Tuning a minibinder against a Bacillaceae Toprim domain

A phenylalanine on a surface loop, surrounded by polar and charged side chains, was the most distinctive residue of this site on a Toprim domain-containing protein from Bacillaceae. The binder was a 93-residue helical miniprotein. All structures and outcomes here were predicted by computation, and none was checked by experiment.

Target: MEVESLPQVLIVEGKQDRKKIEKVLANKEEIICTYGTLSAFALDELIDEYMLFDRDVFIFTDTDDPGKKLRKLLNQELSHAENLFIDPKYRQVEDTPEYVLASILQSANFNVKIDYLKGSERDARN

Starting binder: MSFEELFALEVERMNPGSRVARIAYSSGLLSERSAREYKGLLGEIEDSLDDEARFRRVRARYLAFEERHAAVFGLSDEEQDRLDEAARARRAA

A model of the two together, with the target as the first chain:
């Protein structure tokens, strides 16, 4: 079989979301920040720049209104994208506990740091 | 079970559901129309947090969708991984 396809990519809203996910991941992954929602034109530019039709795409947005709007827009154009959801009680990816993010990401076949699996040291406290 | 507990449980189920739906679409086992319908239902569930009646109506449609596509949503993790790898290899070729 030929050379592997382009690396997978996550799409998040902001830098703090990216920073939180990068903290949990064991491997360096490409993470695109949109800095909020996008116009249809800006989305077309993003798709072209990052070759999103040729990659596995994971949409990991916040549960607030801007995050839901962004997810809807991305899903309209990226039928092949996989969606990752946090429990709305956290509202934002950046505010989601690391062990929760690790569980979600591991279930999507990302390599996560062992320190964040099974609730680790945090679950062992009173 | 409280509404809050039921909602959290459904959100937890949405992640593996989205994964298998994406793999099925990429493998030709789920049409683009069906994939869009499923993504719409997931979004409606996410958007129903403050409306238990709406959540229950959307959840019924979501479960009915999974039942109609039971061959897809019943795929094992191993079969999903094999399909995903094969679809990725075809895209790279």
């Amino acid at each position: 079989m030929e050379v592997e396809s382009l690396p997978q990519v996550l799409i998040v809203e902001g830098k703090q979301d990216r920073k939180k996910i990068e903290k949990v991941l064991a491997n360096k992954e490409e993470i695109i920040c949109t800095y909020g929602t996008l116009s249809a034109f800006a989305l077309d530019e993003l798709i072209d720049e990052y070759m999103l039709f040729d990659r596995d795409v994971f949409i990991f947005t916040d549960t607030d209104d801007p995050g839901k709007k962004l997810r809807k827009l991305l899903n309209q154009e990226l039928s092949h994208a996989e969606n990752l959801f946090i429990d709305p009680k956290y509202r934002q990816v950046e505010d989601t506990p690391e062990y929760v993010l690790a569980s979600i990401l591991q279930s999507a076949n990302f390599n996560v740091k062992i320190d964040y699996l099974k609730g680790s040291e945090r679950d062992a406290r009173n | 079970m409280s509404f809050e507990e039921l909602f959290a449980l459904e959100v937890e189920r949405m992640n593996p559901g989205s994964r298998v739906a994406r793999i099925a679409y990429s493998s030709g086992l789920l049409s683009e129309r069906s994939a869009r319908e499923y993504k719409g239902l997931l979004g409606e569930i996410e958007d129903s947090l403050d409306d238990e009646a709406r959540f229950r109506r959307v959840r019924a449609r979501y479960l009915a969708f999974e039942e109609r596509h039971a061959a897809v949503f019943g795929l094992s993790d191993e079969e999903q991984d094999r399909l995903d790898e094969a679809a990725r290899a075809r895209r790279a070729a």

Every edit was made in the binder, on the running best, and the residues named as contact partners belong to the target.

1. N15S+R22Q+R88I. N15 had hydrogen-bonded to the target's F85 backbone, while R22 and R88 had formed salt bridges with E82 and D56. Predicted affinity fell sharply relative to the starting design. No reliable pose emerged, but removing positive charge opposite acidic residues was a plausible contributor.

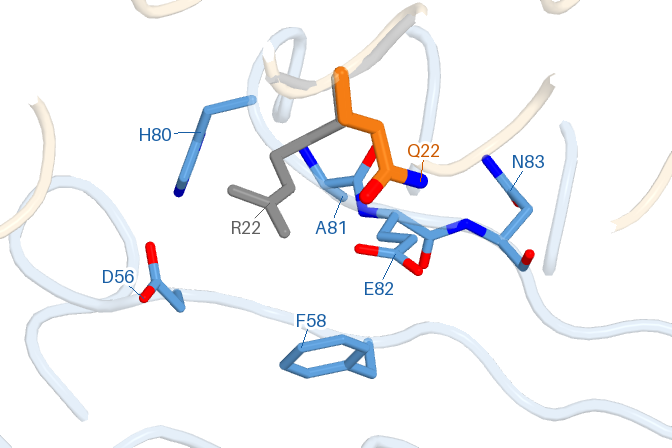
R22Q overlaid on the earlier pose near target H80 and E82, with the old side chain gray, the new one orange and target residues blue. Dashes in these pictures mark polar contacts in a single prediction; the text follows the consensus of the predictions, so the two can differ.

2. N15L+E46I+D81V. N15 had bonded to the F85 backbone, E46 had paired with R71, and D81 had hydrogen-bonded to N109. The modelled effect on binding was strongly unfavorable. L15 and I46 still lay against F85, but those polar links vanished, suggesting that hydrophobic contact alone could not replace them.

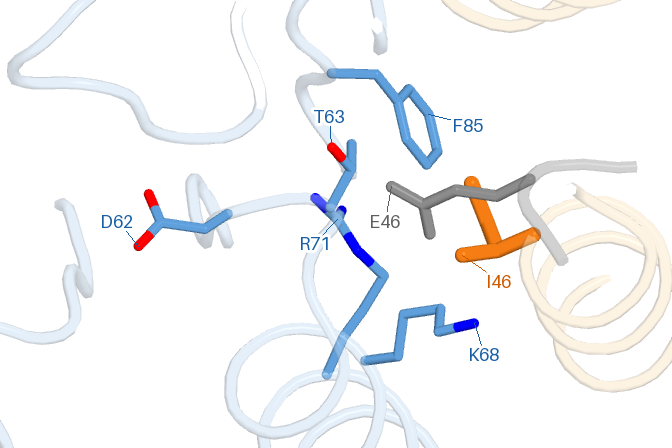
E46I beside target K68, R71 and F85.

3. V11F+N15Q+S18E. V11 had touched P88, while N15 and S18 had bonded to the backbone of F85 and N83. This form was predicted to perform far worse than the running best. F11 spread across F85 through P88 and E18 kept hold of N83, but Q15 moved to I104. The longer amide probably missed the geometry needed for the backbone bond.

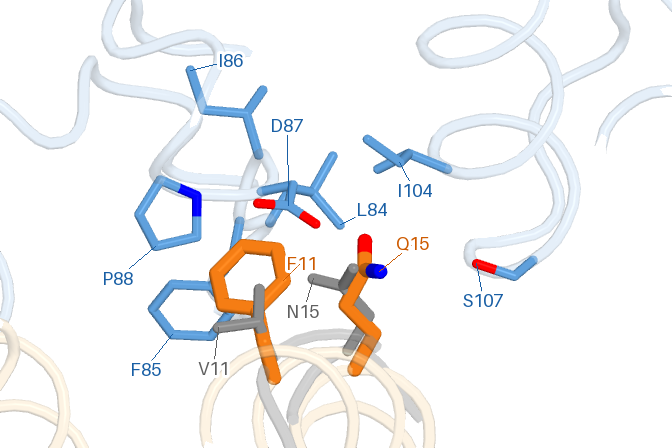
N15Q and V11F near target F85, P88 and I104.

4. R19Y+K39N+A89F. R19 had paired with E82, and K39 had hydrogen-bonded to N75 and the backbone of L78, S79 and A81; A89 had no stable partner. The edits hurt computed binding. Y19 bonded to N109 and N39 to N83, while F89 stayed unengaged. Asparagine was likely too short to reach lysine's backbone partners.

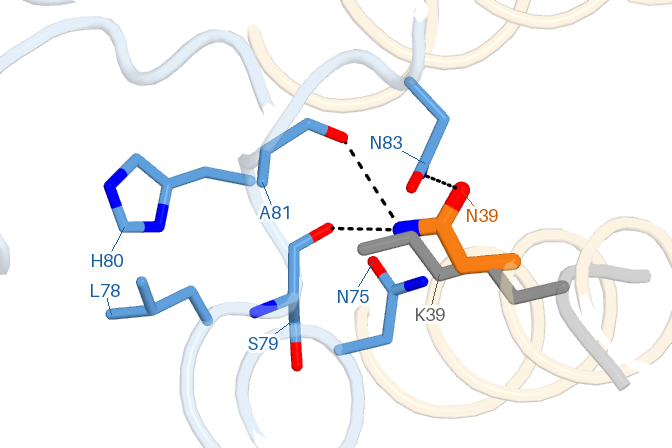
K39N among target N75, L78, S79, A81 and N83.

5. S18G+E46R+A89V. S18 had bonded to the N83 backbone and E46 had paired with R71, with A89 outside the interface. The predicted hold on the target was much looser. Glycine gave up the hydrogen bond, and R46 reached T63, F85 and P88 but put a positive charge near R71, which probably repelled it.

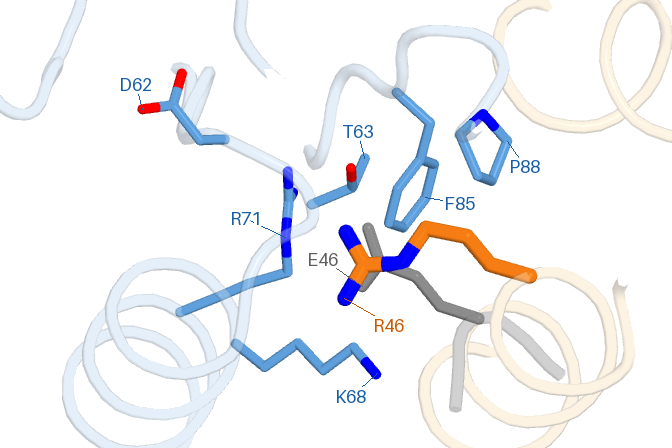
E46R near target T63, R71, F85 and P88.

6. M14L+Y25L+K39R. M14 had rested on F85 and Y25 on S79 and H80, while K39 had bonded around the L78 to A81 loop. Modelled affinity decreased greatly. L14 kept F85, L25 lost H80, and R39 bonded to the N75 and S79 backbone but lost L78 and A81. Arginine's flat, broad tip may have fitted less well than lysine's compact amine.

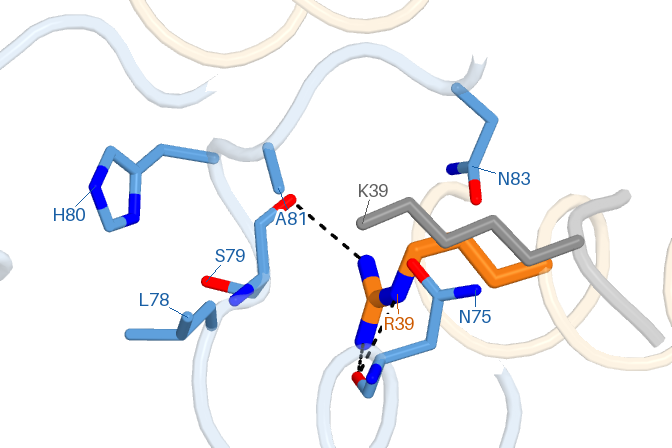
K39R beside target N75, L78, S79 and A81.

7. N15S+R19N+R88V. N15 had contacted L84 and F85, and the arginines had paired with E82 and D56. Predicted affinity dropped far below the running best. The variant had no trustworthy pose; as in variant 1, it combined a shorter residue 15 with lost positive charge, so the causes could not be separated.

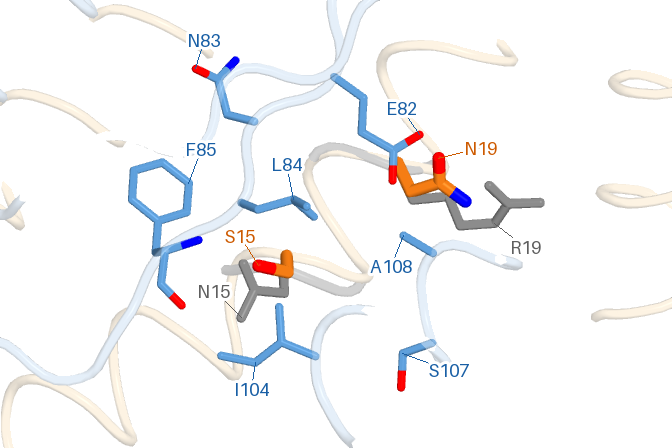
N15S and R19N overlaid on the earlier pose near target E82, L84 and F85.

8. Y25H+E32N+D47Q. Y25 had covered S79 and H80, E32 had hydrogen-bonded to S79, and D47 had paired with K68. The computed effect was very unfavorable. H25 and Q47 only grazed the target, and N32 lost contact. Smaller or uncharged replacements apparently loosened both the S79 and K68 edges of the site.

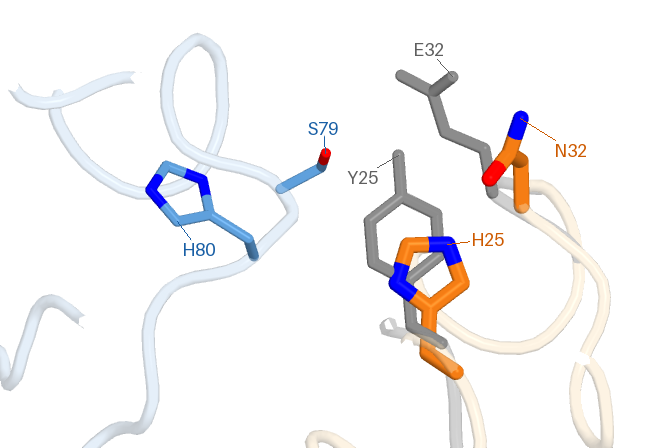
Y25H and E32N opposite target S79 and H80.

9. R22D+E46D+R91K. These residues had formed salt bridges with E82, R71 and D56, respectively. In the model, this form did far worse than the running best. Its placement was uncertain, leaving no contacts to interpret, though an aspartate facing E82 would be expected to repel it.

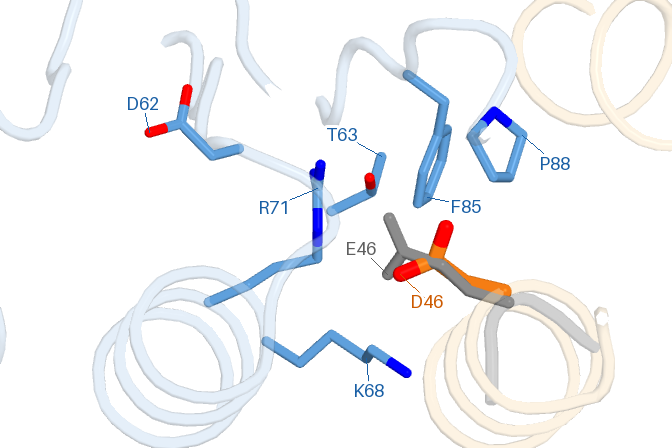
E46D overlaid on the earlier pose near target K68, R71 and F85.

10. R19W+E32R+R91M. R19 had paired with E82, E32 had bonded to S79, and R91 had touched D54 and paired with D56. The combination badly hurt predicted binding. No dependable pose was found, possibly because neither tryptophan nor methionine could complement the target's acidic residues.

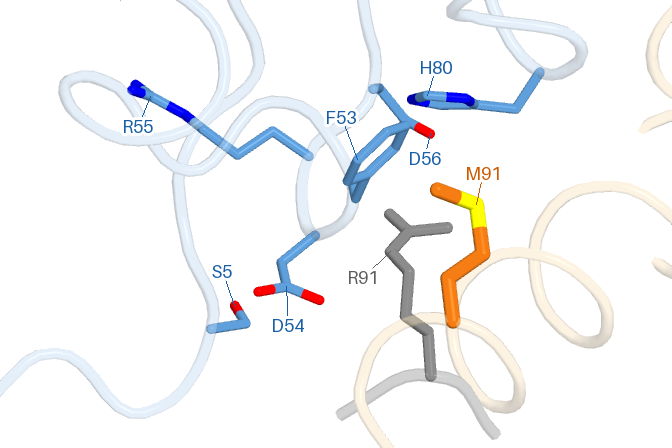
R91M near target D54, R55 and D56.

11. R22S+E46M+D84Q. R22 had paired with E82, E46 had paired with R71 while touching K68 and F85, and D84 had sat near the like-charged D56. The modelled hold was firmer, and this became the running best. S22 hydrogen-bonded to the H80 backbone, M46 nestled against T63, F85 and P88, and Q84 only brushed D56. Binder V11 shifted from P88 to F85. A backbone bond, hydrophobic packing and relief of repulsion could each have offset the lost salt bridges.

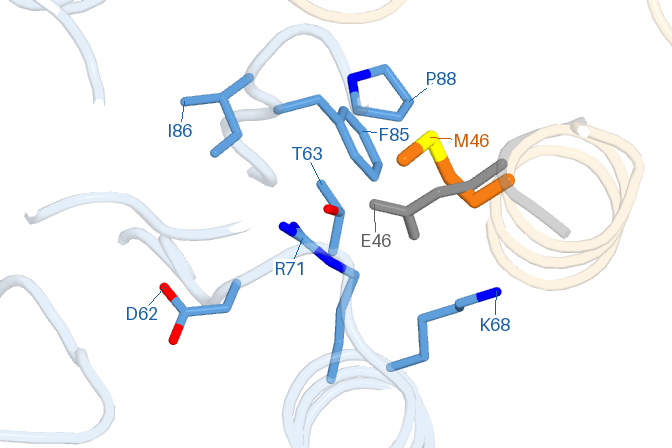
E46M among target T63, R71, F85 and P88.

12. A8E+N15Q+S26R. A8 and S26 had only grazed D87 and H80, while N15 had bonded to the F85 backbone. Predicted affinity decreased steeply from the new running best. E8 paired with K89 but sat near acidic D87, and R26 paired with D56. Q15 again turned toward I104, bonding there and to S107. The new links apparently did not make up for the lost F85 bond and added repulsion.

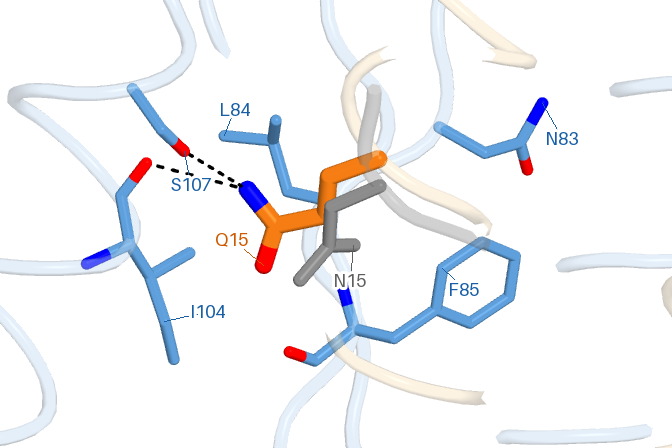
N15Q near target F85, I104 and S107.

13. S22V+K39E+L42W. S22 had bonded to the H80 backbone, K39 to N75 and the neighboring loop, and L42 had leaned on F85. Computed affinity fell a long way. No pose was reliable, but neither valine nor glutamate could donate the original side-chain hydrogen bonds, and tryptophan may have crowded F85.

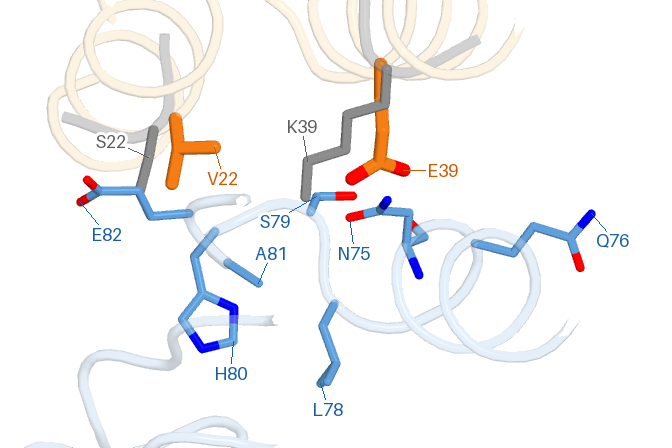
K39E and S22V overlaid on the earlier pose near target N75, S79, H80 and A81.

14. F7R+Y25F+M46E. F7 had rested on P88, Y25 on S79 and H80, and M46 on T63, F85 and P88. The predicted effect was roughly neutral, and the running best stayed. R7 hardly reached P88, F25 kept both partners, and E46 recovered the R71 salt bridge. This suggested that the tyrosine hydroxyl was dispensable and that position 46 accepted either chemistry, though opposing effects could have cancelled.

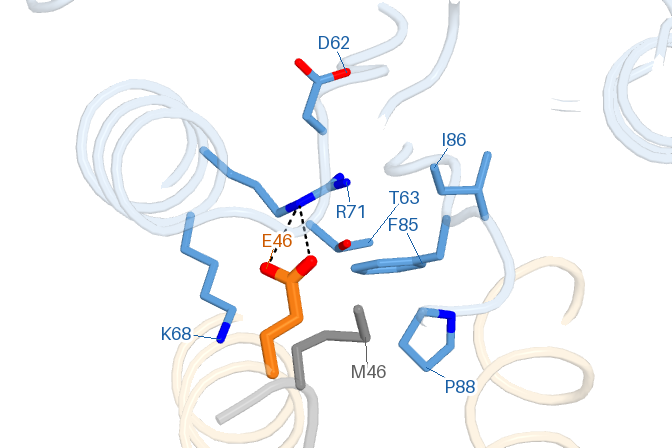
M46E beside target K68, R71 and F85.

15. V11L+N15A+S22I. V11 had touched F85, while N15 and S22 had bonded to the F85 and H80 backbone. This form was modelled as far worse than the running best. L11 extended to D87 and P88, and I22 lay on H80 and A81, but both backbone bonds disappeared. Extra nonpolar contact again seemed a poor substitute.

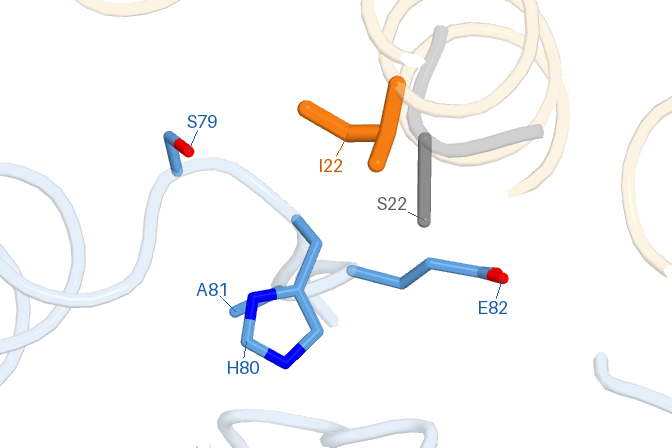
S22I beside target H80, A81 and E82.

16. V11R+R19Q+E32S. V11 had touched F85, R19 had paired with E82, and E32 had bonded to S79. The edits hurt predicted binding severely. R11 left F85 for D87, Q19 touched E82 without a salt bridge, and S32 kept the S79 bond. Binder M46 also lost T63, so thinner packing around F85 may have contributed.

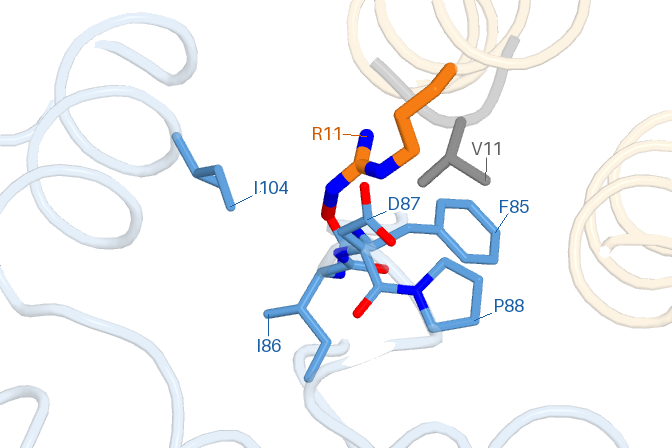
V11R near target F85, D87 and P88.

17. M46E+Q80L+Q84E. M46 had contacted T63, F85 and P88, Q80 had no lasting partner, and Q84 had brushed D56. The computed hold was much looser. E46 did not regain its R71 salt bridge, L80 stayed unengaged, and E84 sat near both D56 and E82. Since variant 14 had tolerated M46E, repulsion at position 84 was the likelier cause.

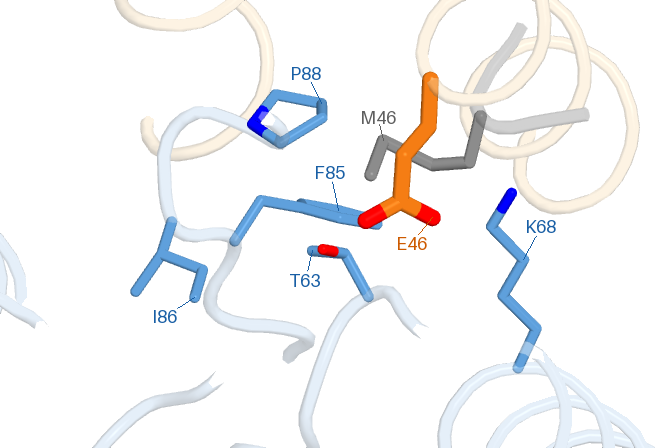
M46E near target T63, K68 and F85.

18. G43D+L49Y+D50G. L49 had touched P88, while G43 and D50 had no consistent partners. Predicted affinity increased, and these edits were kept. Y49 covered K89 as well as P88, D43 lightly touched R71 and K72, and G50 remained out of contact. Broader aromatic packing and an acid near basic residues may have helped, even though binder R19 lost its E82 salt bridge.

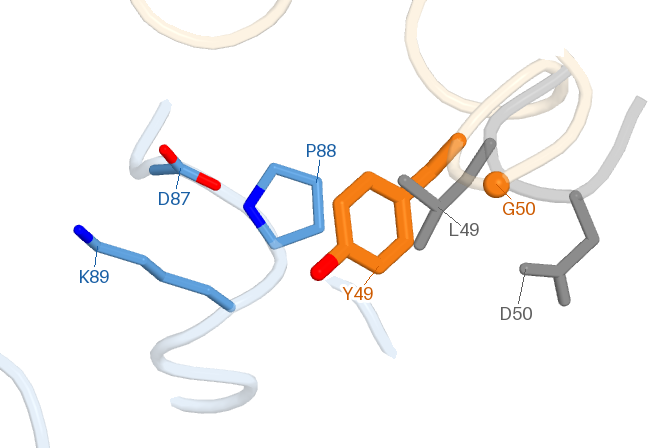
L49Y and D50G near target D87, P88 and K89.

The best design overall was variant 18, carrying R22S+G43D+E46M+L49Y+D50G+D84Q. It was predicted to bind far better than the start, with a confidently modelled interface.

Final binder: MSFEELFALEVERMNPGSRVASIAYSSGLLSERSAREYKGLLDEIMDSYGDEARFRRVRARYLAFEERHAAVFGLSDEEQDRLQEAARARRAA

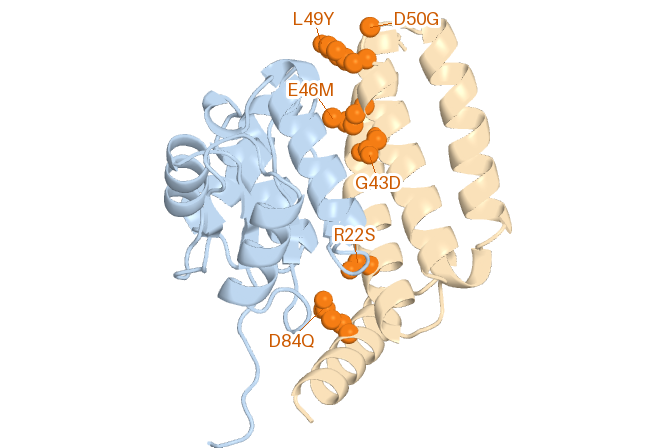
The final complex, with the target pale blue, the binder pale orange and side chains that differ from the start as orange spheres.

Because edits always came in groups, the lessons about single positions remained inferences. The predictions favored a hydrophobic rim around target F85 and P88, supplied by binder F7, V11, M14, L42, M46 and Y49, although glutamate at 46 could also serve. They favored well-fitted hydrogen-bond donors facing the target backbone: asparagine at 15, serine at 18 and 22, and lysine at 39. Every variant that replaced N15 or K39 was predicted to bind worse.

Around that core, the predictions favored an aromatic ring at binder position 25 over target S79 and H80, glutamate at 32 for S79, aspartate at 47 for K68, and arginines at 19, 88 and 91 facing E82 and D56, with neutral glutamine at 84. They argued against acids near D56 and E82, positive charge beside R71, and trading a backbone hydrogen bond for extra bulk.